# Fitting a minibinder to a YruB-family glutaredoxin-like protein

The site on this YruB-family glutaredoxin-like protein from Bacillota mixes greasy side chains with charged ones and exposed loop backbone. A binder has to cover the nonpolar patches without leaving nearby polar groups buried and unpaired.

Target sequence: MVKVYSMPDCPWCKKAKAYLNTKGIDYIDINVEKDIAGRKELLEISKEQNIPTININGNIIVGFDKDKIDEYLNL

Starting binder, 73 residues: QNKEEKKLKEIKKKIRKKMKKKGIPEGIFANIVLNVLLTVKGSIDKITDEDINKYVDYYFEKIKENPDQFSLL

All structures and effects on binding described here were computed, and none was measured in a laboratory. The starting binder laid helix 2 across the site, while helix 1 met the target's D9, E33 and K34. Each mutant was built on the running best and compared with it, and its mutations were carried forward only where stated.

## L34F

Binder L34, in helix 2, rested against the target's V32, L42, N50 and I51. Phenylalanine there brought a predicted loss. The ring traded target N50 for Q49, and binder N31 also stopped packing against N50, suggesting that the extra bulk disturbed a close fit.

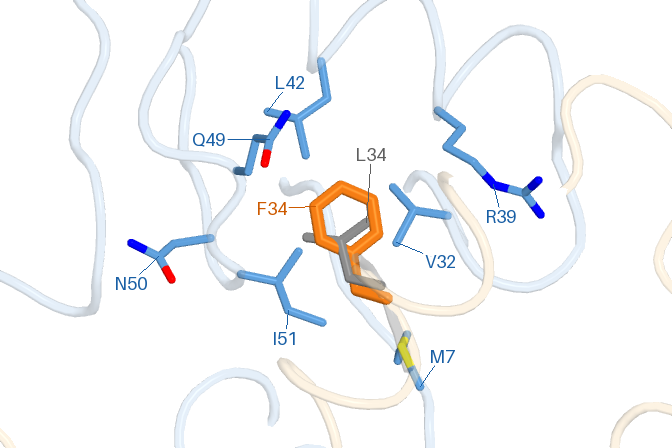
L34F near target V32, L42, Q49, N50 and I51, with the old side chain gray, the new one orange and target residues blue. Only one of the repeated predictions is pictured each time, with dashes for its possible hydrogen bonds; only those that persist from model to model count as bonds in the text.

## K12Y and L37D

Binder K12, in helix 1, formed salt bridges with target D9 and E33, while L37, in helix 2, lay against target E33 and R39. The pair produced a predicted loss. The binder shifted, and Y12 found no lasting partner. D37 paired with target R39, but that apparently could not repay the lost salt bridges and packing.

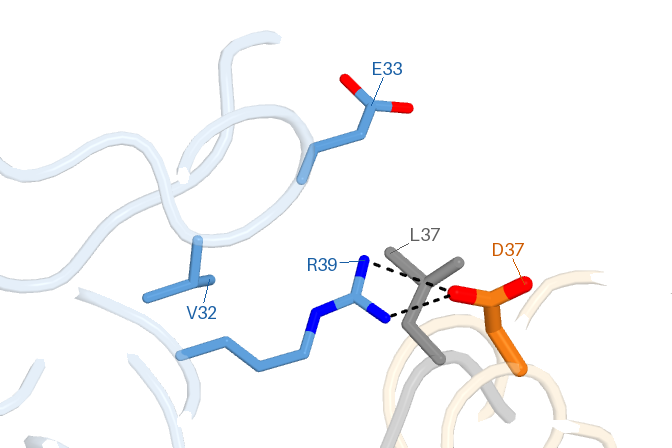
L37D beside target V32, E33 and R39.

## L37K and L73S

This mutant changed L37, the binder's contact with target E33 and R39, and terminal L73, which grazed target W12. The predicted loss was large. The complex could not be modelled with confidence, so repulsion between lysine and target R39 is only a guess.

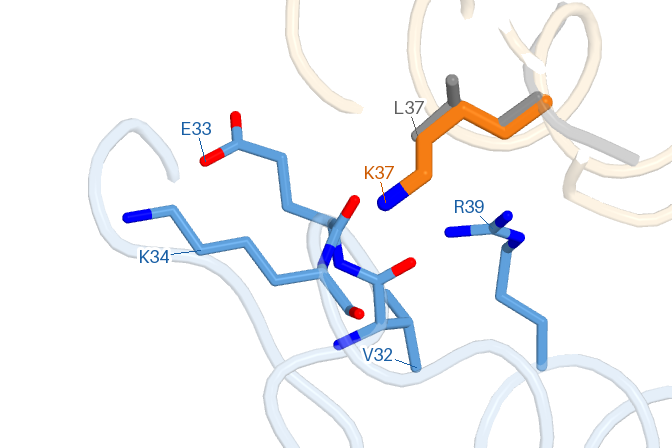
L37K laid onto the earlier design's pose, near target E33, K34 and R39.

## F29G and N35S

In helix 2, F29 leaned on target D9 and N35 hydrogen-bonded to the backbone of target Q49. Shrinking both left predicted binding essentially unchanged. Neither replacement held a contact, although binder N31 and Y59 gained hydrogen bonds to target N50, which may have compensated.

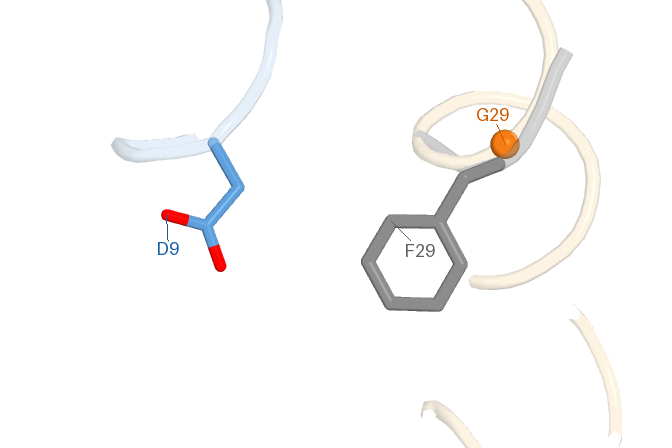
F29G beside target D9.

## L8K

Binder L8, in helix 1, touched target E33. Lysine made no appreciable difference to the prediction. It hydrogen-bonded to that residue's backbone, while the salt bridge from binder E5 to target K34 disappeared, plausibly an even trade.

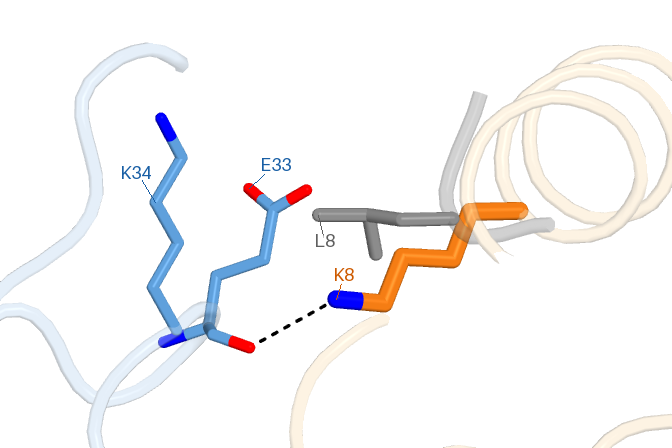
L8K near target E33 and K34.

## G27H

Binder G27, in helix 2, had no consistent contact with the target. Histidine gave a predicted gain, and this mutant became the running best. Its ring settled against target P11 and W12, and binder L34 additionally reached target M7 and R39. A flat side chain probably covered nonpolar surface that glycine had left open.

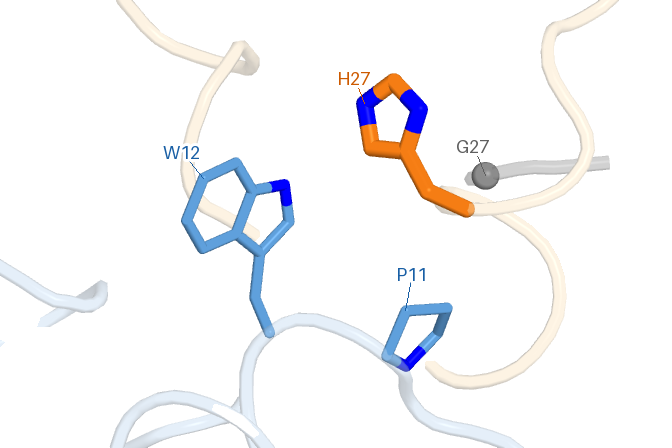
G27H beside target P11 and W12.

## L8F and A30V

Binder L8 lay against target E33, and A30, in helix 2, sat against target M7 and C10. Enlarging both led to a large predicted loss. F8 kept its partner, but V30 exchanged target M7 for I51, and binder N31 lost its hydrogen bond to the I51 backbone. Crowding by the branched valine is a likely cause, though it was not tested alone.

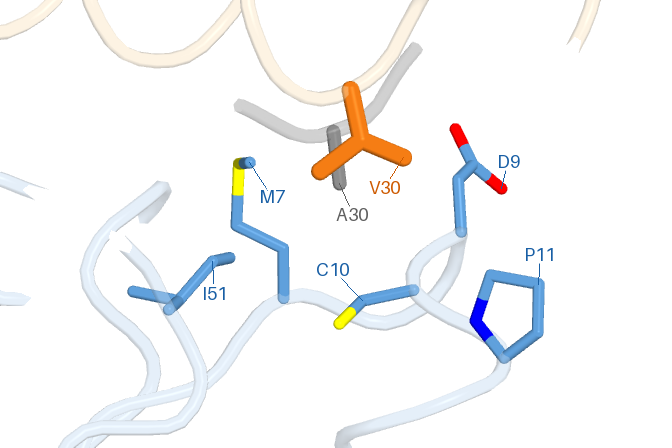
A30V among target M7, C10, P11 and I51.

## N31F

Binder N31, in helix 2, packed against target N50 and I51 and hydrogen-bonded to the I51 backbone. A predicted loss followed the change to phenylalanine. The ring touched only N50, and binder H27 parted from target W12. A bulky side chain unable to hydrogen-bond seems poorly suited to this stretch of backbone.

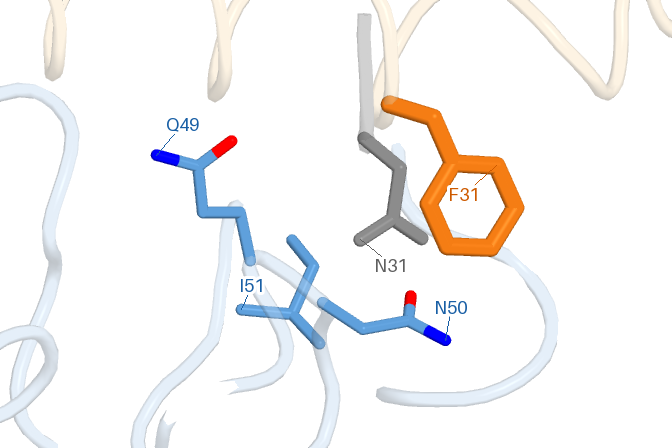
N31F beside target Q49, N50 and I51.

## L8E and L38I

Binder L8 contacted target E33, while L38, in helix 2, touched target R39, L43 and Q49. The prediction was about level with the running best. I38 kept the same partners. E8 formed a salt bridge with target K34 but approached the like-charged E33, so attraction and repulsion may have cancelled.

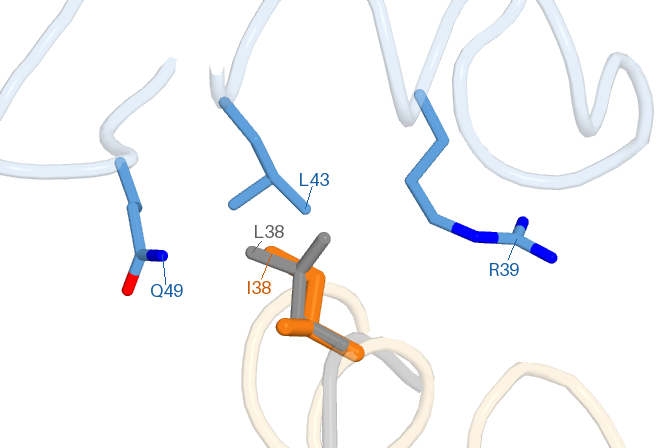
L38I against target R39, L43 and Q49.

## Y59R and L72M

Binder Y59, in helix 3, hydrogen-bonded to target N50. In the tail, L72 lay on target W12 and made a backbone-to-backbone hydrogen bond with target F64. Together these mutations gave a predicted loss. R59 kept its bond and M72 still touched W12, but the F64 bond vanished, as did binder H27's contact with W12. A looser tail may have contributed.

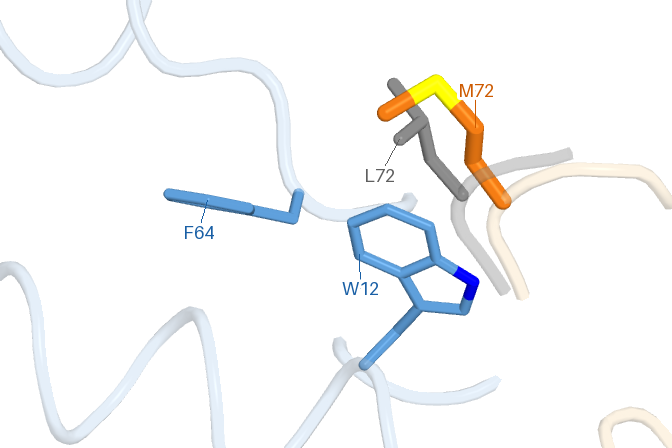
L72M near target W12 and F64.

## L38I and L72N

Here the change at L38, next to target R39, L43 and Q49, was paired with one at L72, next to target W12 and F64. The result was a predicted gain, and both mutations entered the running best.

I38 again preserved its contacts. N72 touched target G63, kept the backbone pairing with F64 and added a side-chain hydrogen bond to the F64 backbone. That extra bond is an attractive explanation, but neither mutation was isolated.

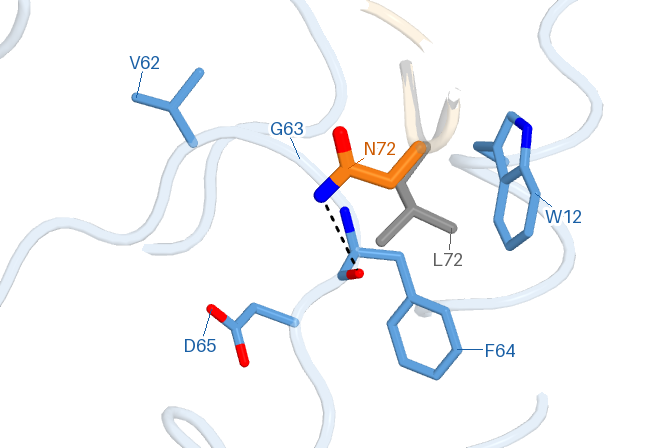
L72N near target W12, G63 and F64.

## F29L and N31D

Binder F29 rested on target D9, and N31 engaged target N50 and the I51 backbone. This mutant suffered a large predicted loss. L29 only brushed D9, yet D31 retained the backbone bond and added one to N50, so the contacts explain little. Partly burying a carboxylate may have been costly.

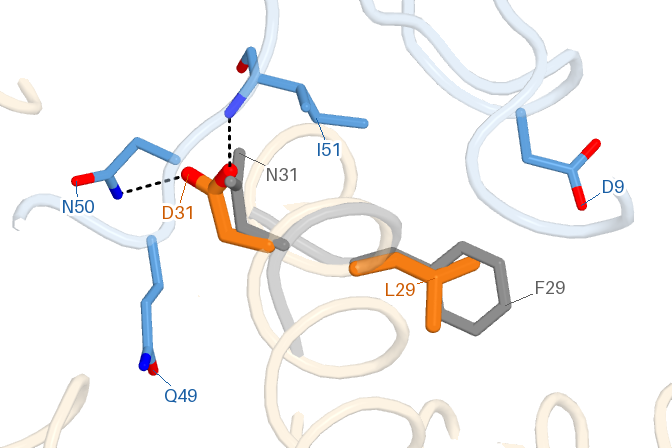
N31D and F29L near target D9, Q49, N50 and I51.

## L34Q

By now binder L34 touched target M7, V32, R39, L42, N50 and I51. Glutamine alone caused a large predicted loss. It kept much of the packing and hydrogen-bonded to the backbone of target Q49, while binder N35 lost its bond there. An amide probably pays heavily for leaving water to enter this mostly nonpolar pocket.

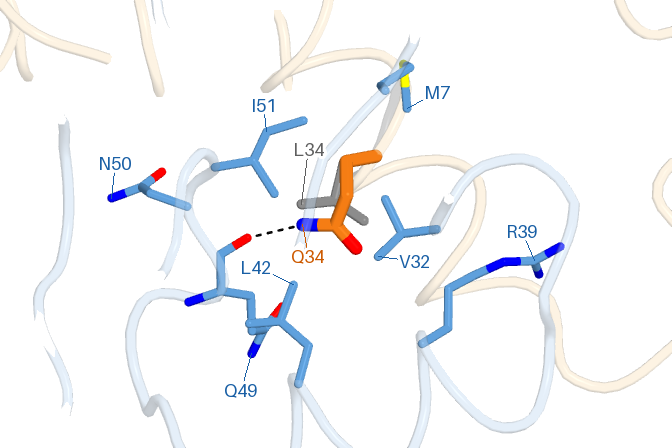
Close-up of L34Q among target M7, V32, L42, Q49 and I51.

## N35K and N72H

Binder N35 hydrogen-bonded to the side chain and backbone of target Q49, and N72 engaged target G63 and F64. Replacing both amides came out as a predicted loss. K35 bonded to target N50 and the backbones of E48 and Q49. H72 touched target W12 but lacked asparagine's side-chain bond to F64, which may have mattered more than the new contacts.

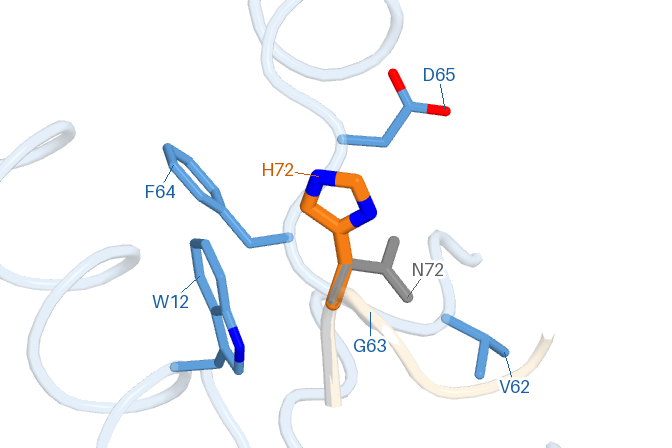
N72H near target W12, G63 and F64.

## N35Q and L37D

Binder N35 held target Q49, while L37 covered target E33 and R39. The outcome was a large predicted loss. Q35 kept only the backbone bond. D37 again formed a salt bridge with R39, but binder L34 lost target R39 and L42. Weakened central packing could be responsible, with either mutation at fault.

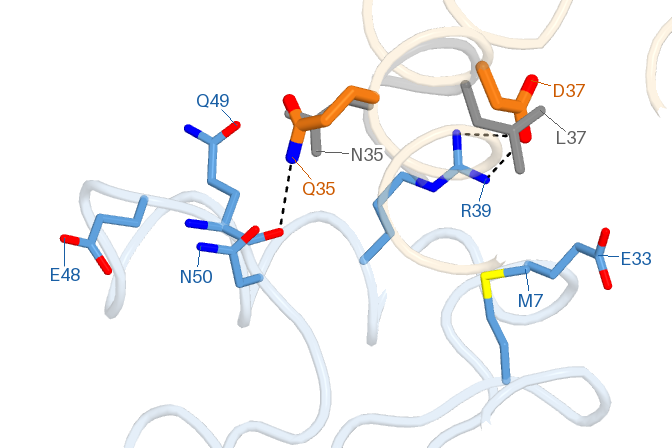
L37D and N35Q near target E33, R39, Q49 and N50.

## K41E

Binder K41 sat in a loop without a persistent target partner. Reversing its charge was predicted to be roughly neutral. E41 also stayed clear of the target, presumably too distant for its charge to matter.

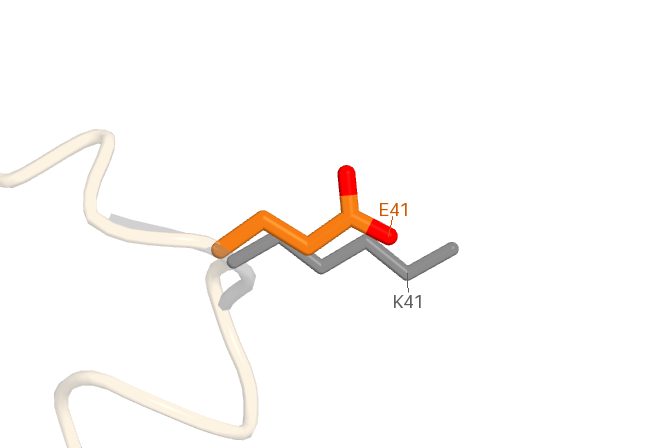
K41E, with no target residue close enough to be drawn.

## I24V and Q69K

Neither I24 nor Q69, both in binder loops, made steady contact with the target. Changing them yielded a predicted gain, and both were kept. V24 remained out of contact and K69 only skimmed target E48. In the tail, N72 gained packing against target W12 and F64, and L73 against V62. Better seating of the tail or weak charge attraction might account for the gain, though the two mutations were not separated.

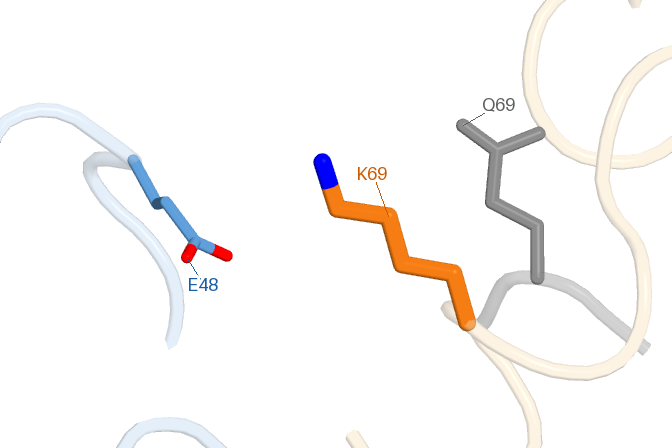
Q69K near target E48.

## The resulting binder

The best design overall carried I24V, G27H, L38I, Q69K and L72N. It showed a large predicted gain over the start, with a confidently modelled interface.

Final sequence: QNKEEKKLKEIKKKIRKKMKKKGVPEHIFANIVLNVLITVKGSIDKITDEDINKYVDYYFEKIKENPDKFSNL

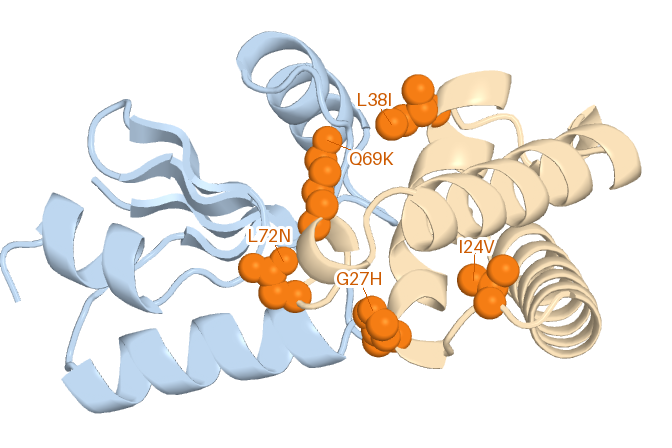
The final complex, with the target pale blue, the binder pale orange and the side chains that differ from the start as orange spheres.

## What this target wants

The predictions favored a closely fitted helix 2. Binder position 34 did best as leucine in the pocket around target M7, V32 and I51, where both an aromatic ring and an amide gave losses. Position 31 favored asparagine, a small neutral hydrogen-bonding partner for the target's I51 backbone. Histidine at 27 helped, probably by covering target W12, and position 38 accepted leucine or isoleucine against target L43.

Paired mutations gave less certain support to alanine at binder position 30, leucine at 37 and lysine at 12, the last facing target D9 and E33. The same caution applies to asparagine at 72, bonded to the target's F64 backbone, and to V24 and K69. Binder positions 8 and 41 tolerated changes of charge, and 29 and 35 could be shortened together.

The models argued against extra bulk at binder positions 30, 31 and 34, and against charge at 31 or 37. New salt bridges and hydrogen bonds were not enough in themselves, since several mutants gained one and were still predicted to bind less well.